Antibody Fv variants against a DUF2946 family protein

The target was a DUF2946 family protein from Gammaproteobacteria: MEDWVQRALAKWPNVPHLYGWIHLDRRGQWFLQGERVDRPKLIDMMRFNYAADDRGCWFFQNGPQRGYVTLAYTPLVFRVQPGGDLIAHTDQTPMQIRQCYLDSDGSVVLDADLGAGCLDGEDLPWVLEHLDVQGGDSVESAVDAALGLPSGSQTTLRLDWRDRSIAVMRLDANAMPTSLGFEREPQPPEAGA

The starting Fv, numbered sequentially along each chain: VH: EVQLVQSGAEVKKPGSSVKVSCKASGGIFRVQLISWVRQAPGQGLEWMGVILKIVGLTDYAQKFQGRVTITADESTSTAYMELSSLRSEDTAVYYCARENVIPKEDQNIYWGQGTLVTVSS VL: NFMLTQPHSVSESPGKTVTISCTRSSGSIGSNEVQWYQQRPGSAPTTVIYRFSERPSGVPDRFSGSIDSSSNSASLTISGLKTEDEADYYCQSYETVTQKDVFGGGTKLTVL

Predicted starting complex, target first:
């Protein structure tokens, strides 16, 4: 906790946390009460102070106050950089990817050391170029087969990333929060919690 | 039309406090970033701190930590800056400035008319 | 933590063009938006440029803002100088990590 936060708490110890005012979409764009933020200064405030609590609720820490974030999908949004490196909408680079997931609509979610993050749809061609199929099928055929599998199934696909081979599993979008430990719609704790 | 109207000039004794108001008309107050800037006689502009109501942002320049409190009342569209333990070097014109953080609104930065605070014994 | 350095004063004749520099001491000038404020004697500041190069409504198009990565500076350029342009001019940016505002020291423009 930064020194200036501790000084603010000493002065105003009962600052309430905000819920429902901040949203993050699937493109990594921030919204304040439905209006997209495009001011770099405010985006910098959000992305440098973004974290999760022990409930899996993600928030923007602003001094003593937390602005809890409602998620369209995942708490992080990844883009592929030139050269194949990943970058989160927070400007952080994941060092490890533990698992790759494919939802029923073909969206790609990565369970990274930074947290769970979806890839922007503009990077799906990169994913197709870096998928390997265990067997003789084409990548397109194997993806089509994978989309038909029940949620929680192993697929025949593996994602090549930084000389690693990462297993691809089928997982429905509505199962992601429980399976990956995050909350899409944070709520205030119960009274007396 | 966006306007920022500040409270009138004040004469204060050392060790006392002053609270300057800044009423922001026009636009949606909670998405307005309100900064406080002062200017001592013959000197440049000095940033004091900021409030942005919609995300609960309140921040201060290190120099003023512990002496300055910036608040806002959304129901009256008014921001306040209170400076305590006043010294003679706090004699300055105190300005509020406002910018809108959403793209649909006017993106200009508007300034209040200034409030002269004189600290003398 | 960076500073913005402006010349203390500049002067030029009516009808001519002046450029006021704002040099950033560390990090890239393009990393954080630069604003320019005009302050006439005895008056509050007014904004003449925001977000590097945008002009507010009512500011004449003879005011322009630019940045130069090689000198790590922003510039306010005023063409067709008028006596009414005689004022102090301040540049302002913000720190990326702390988001605190940073002001330049100001430049007194004299129109001779």

All structures and binding changes described here came from a model's predictions for each variant, not from measurements.

The first variant, VH V31F in CDR-H1, was a poorer predicted binder than the start. The valine had no steady contact with the target, and with phenylalanine the complex could not be modelled reliably, so the contacts offered no explanation.

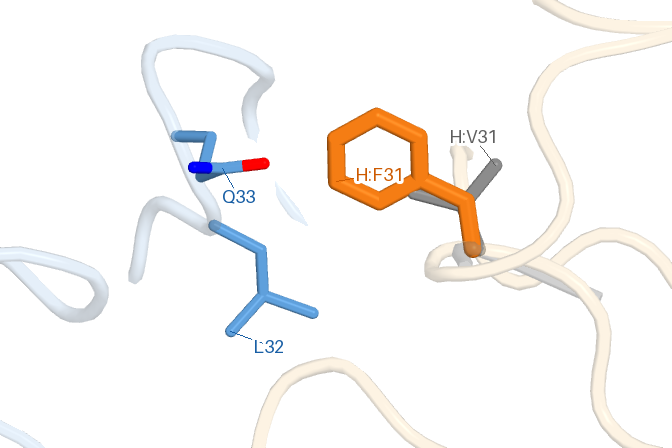
VH V31F overlaid on the earlier pose near target L32 and Q33, with the old side chain gray, the new one orange and target residues blue. The close-ups each come from a single predicted structure, whose polar contacts are dashed; only those that persist from model to model count as bonds in the text.

VL Y94K in CDR-L3 reduced predicted binding. The tyrosine had rested against target K41 and formed hydrogen bonds to its backbone and to target D44. The variant had no dependable pose. Lysine probably could not replace the ring's packing, and it would bring a positive charge close to target K41.

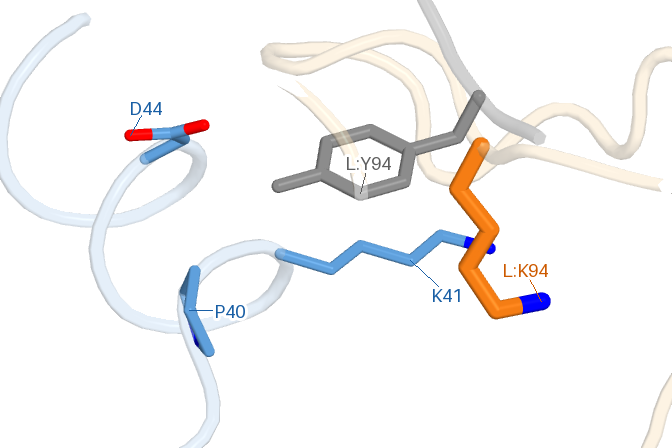
VL Y94K overlaid on the earlier pose, with target P40, K41 and D44.

With VH N100R in CDR-H3, predicted affinity was lower. The asparagine had made a backbone hydrogen bond to target R39, whereas the variant could not be placed with confidence. A long, positive side chain may be hard to accommodate in a loop that binds an arginine.

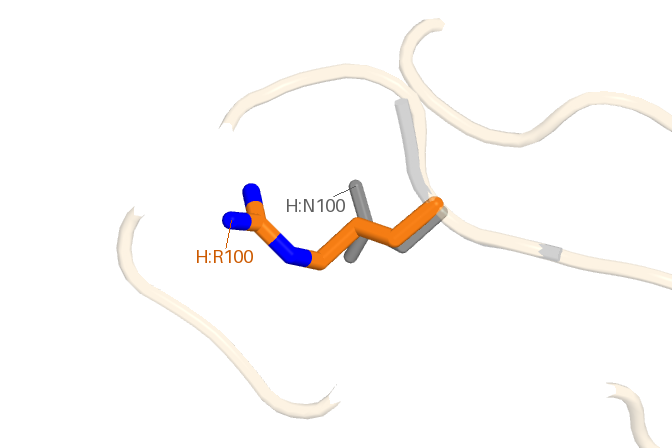
VH N100R overlaid on the earlier pose, with no target residue near enough to draw.

VL Q99L in CDR-L3 left predicted binding essentially unchanged and was not kept. Glutamine lay against target K41 and M45, and leucine against target D44 and M45, apparently an even trade.

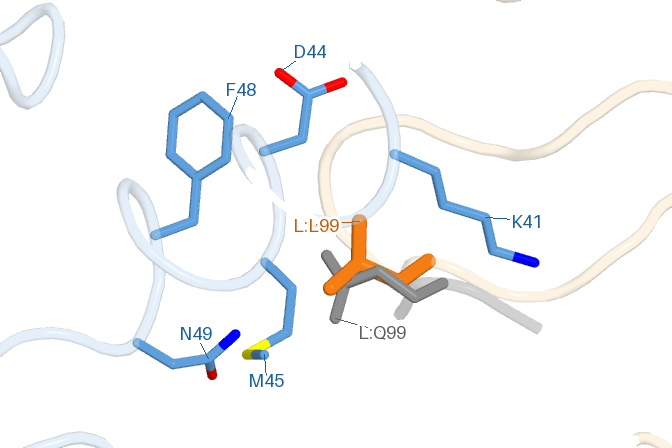
VL Q99L with target K41, D44, M45, F48 and N49.

Predicted affinity was also about the same for VL T96S in CDR-L3. Threonine packed against target F48, while the smaller serine only grazed target D44 and F48. VL Y94 gained packing against target D44, which may have offset the missing methyl group. Threonine was retained.

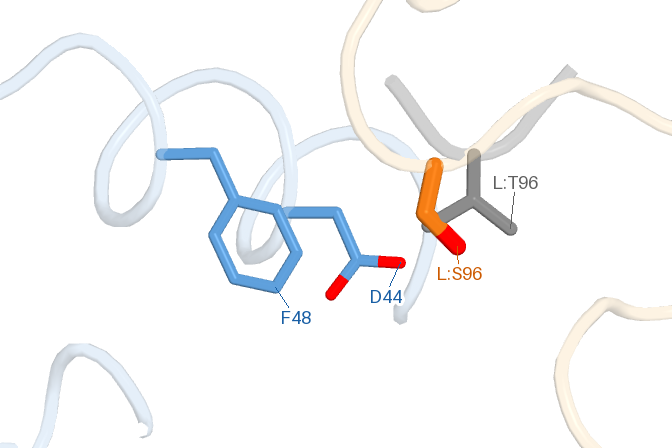
VL T96S with target D44 and F48.

VL D101Y in CDR-L3 was predicted to destabilize the complex. The aspartate had formed a salt bridge with target K41, which a bulky, neutral tyrosine cannot do. No reliable pose emerged, so the lost charge pair was only a likely cause. The starting design remained the current lead.

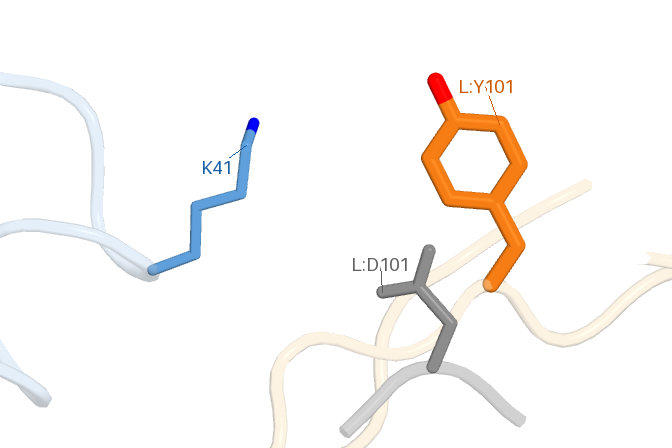
VL D101Y with target K41.

VL V97G in CDR-L3 improved predicted binding and became the current lead. Valine had made no consistent contact, whereas glycine lightly touched target D44, M45, F48 and N49. Nearby, VL Q99 gained a hydrogen bond to the backbone of target K41. Removing the branched side chain may have let the loop settle against this helical stretch.

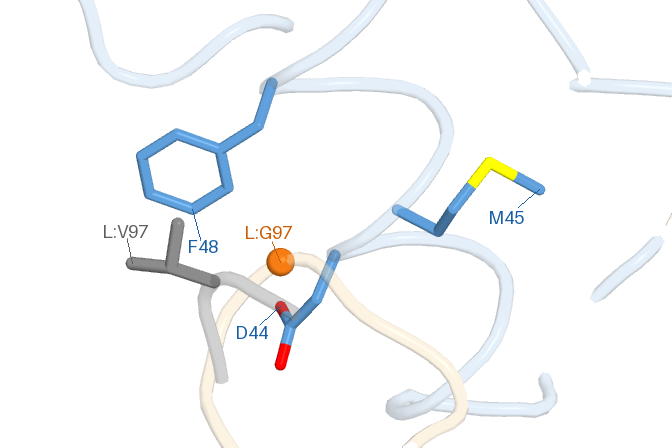
VL V97G with target D44, M45 and F48.

Adding VH V55I in CDR-H2 gave stronger predicted binding, and the replacement was carried forward. In the current lead, valine had touched target L32. Isoleucine instead reached target L18, I22 and F60 while keeping the backbone hydrogen bond to target N62, so its extra carbon plausibly filled this hydrophobic patch better. Elsewhere, VH N100 regained its backbone bond to target R39, and VL Q99 met target L42.

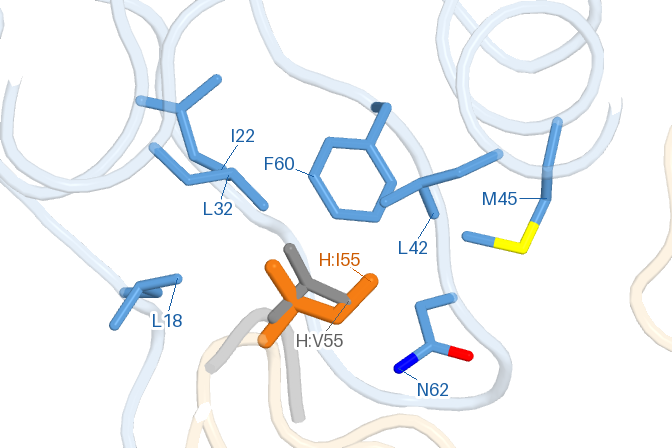
VH V55I with target L18, I22, L32, L42, M45, F60 and N62.

VH L57F in CDR-H2 made little difference to predicted affinity, and leucine stayed. Both side chains lay against target M45 and N62, so the ring found no new partner. The variant also lost the contacts of VH R30 with target W21 and VH Q65 with target W4, along with the backbone hydrogen bond from VH G56 to target N62.

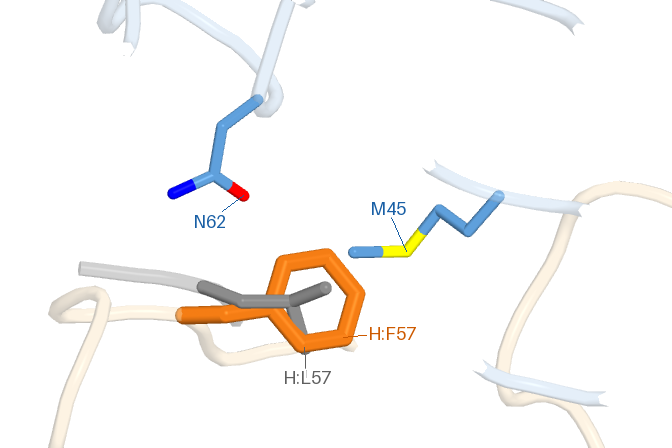
VH L57F with target M45 and N62.

VH V31F was then tried again, now alongside VH V55I and VL V97G. This time it was a better predicted binder and became the current lead. Where valine had no lasting contact, the ring packed against target L32 and E35, and VH I55 also reached target L32. The same peripheral contacts disappeared as with VH L57F, suggesting that they were dispensable. The ring may have been useful only after the other replacements had settled the interface.

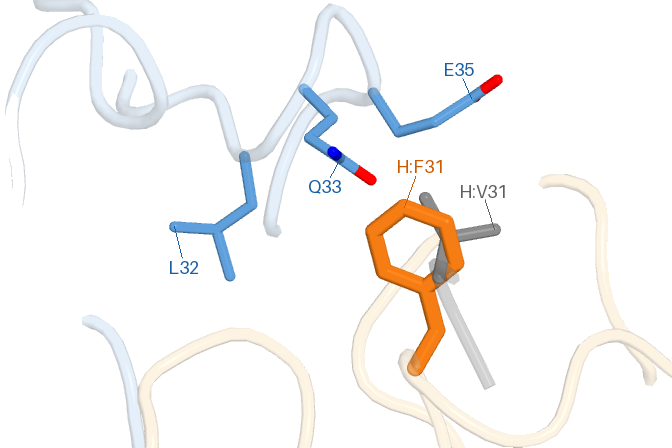
VH V31F with target L32, Q33 and E35.

Predicted binding was weaker with VL G97D, which was dropped. By this stage the glycine made a backbone hydrogen bond to target N49, but aspartate lost it and merely brushed target F48. VL Q99 also lost its hold on target K41 and L42. New packing of VH V101 against target R39 and VL T96 against target D44 evidently did not compensate. A carboxylate near target D44 may have displaced the loop.

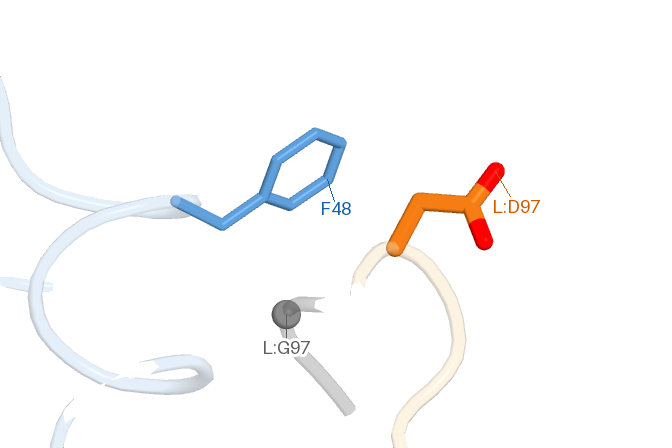
VL G97D with target F48, the earlier binder overlaid on the new pose.

On its second appearance, VL Q99L was predicted to stabilize the complex and joined the current lead. Leucine kept the packing against target K41 and M45 but gave up glutamine's contact with target L42 and its hydrogen bond to the target K41 backbone. VH V101 gained contact with target R39, and VH I55 shifted from target L32 to L18. A nonpolar side chain suits methionine and the stem of lysine, although the earlier neutral result suggested that the benefit depended on the intervening replacements.

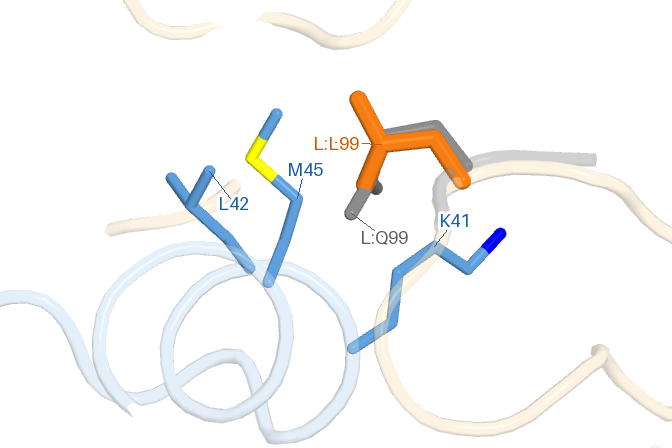
VL Q99L with target K41, L42 and M45.

Predicted affinity was higher with VH K53P in CDR-H2, and this too was kept. Neither lysine nor proline contacted the target consistently, so the effect was probably indirect. Proline restricts the backbone and may have shaped the loop that presents VH I55, which gained target W21 and L32 while leaving target F60.

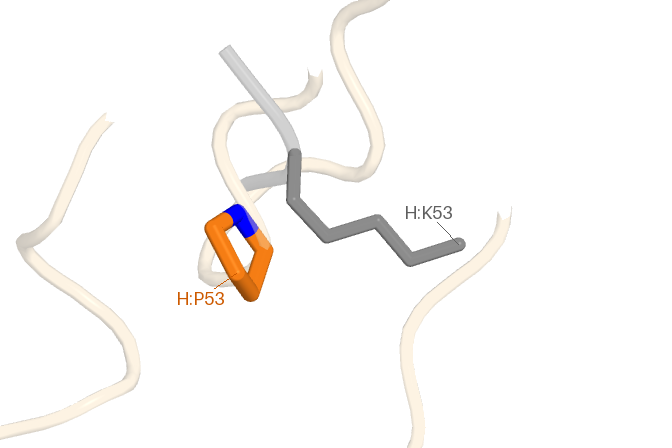
VH K53P, with no target residue near enough to draw.

VL G97Y was a comparable predicted binder and did not displace the current lead. Tyrosine preserved the backbone hydrogen bond to target N49 and added packing against target F48. The position therefore had room for a large residue. What glycine and tyrosine shared, and valine and aspartate lacked, was the approach to target N49, which may have mattered more than size.

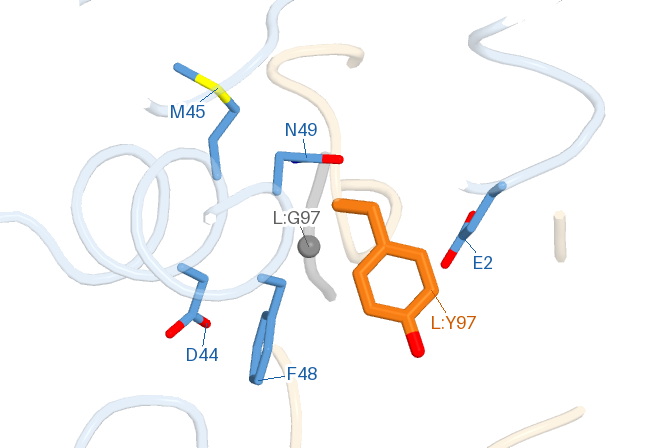
VL G97Y with target E2, D44, M45, F48 and N49.

The best design overall combined VH V31F/K53P/V55I with VL V97G/Q99L. It was a far better predicted binder than the start, and its interface was modelled with confidence.

Its sequence: VH: EVQLVQSGAEVKKPGSSVKVSCKASGGIFRFQLISWVRQAPGQGLEWMGVILPIIGLTDYAQKFQGRVTITADESTSTAYMELSSLRSEDTAVYYCARENVIPKEDQNIYWGQGTLVTVSS VL: NFMLTQPHSVSESPGKTVTISCTRSSGSIGSNEVQWYQQRPGSAPTTVIYRFSERPSGVPDRFSGSIDSSSNSASLTISGLKTEDEADYYCQSYETGTLKDVFGGGTKLTVL

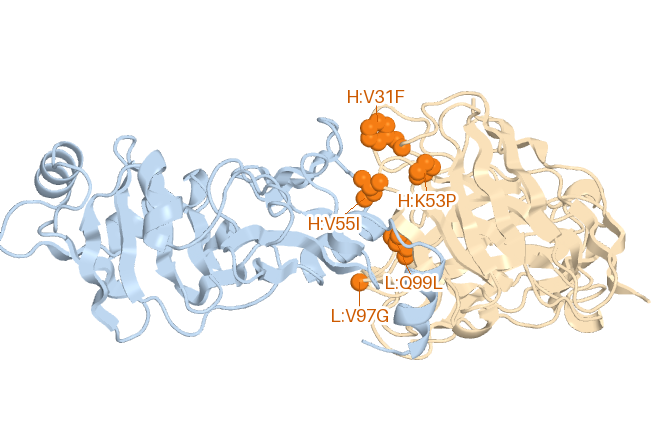
The whole final complex, with the target pale blue, the binder pale orange and side chains that differ from the start as orange spheres.

Taken together, the predictions favored nonpolar cover for target L18, W21 and L32. Isoleucine at VH 55 and phenylalanine at VH 31 supplied it beside VH I54, with proline at VH 53 as a likely support. Along the target helix, they favored leucine at VL 99 against target K41, L42 and M45, and glycine or tyrosine at VL 97 with a backbone bond to target N49.

The charged part of the target was met by polar partners. VL Y94 and D101 engaged target K41, and VH N100 engaged target R39. The final model also had salt bridges from VH E99 to target R39 and K41, VL E33 to target R39, VL R51 to target D38, and VH K104 to target E35, although no variant tested those binder positions.

The predictions argued against lysine at VL 94, arginine at VH 100, tyrosine at VL 101, and aspartate or valine at VL 97. They gave no reward for a ring at VH 57 or serine at VL 96. VH F31 and VL L99 were favored only after other positions had changed, so a replacement set aside in one background can merit another look in the next.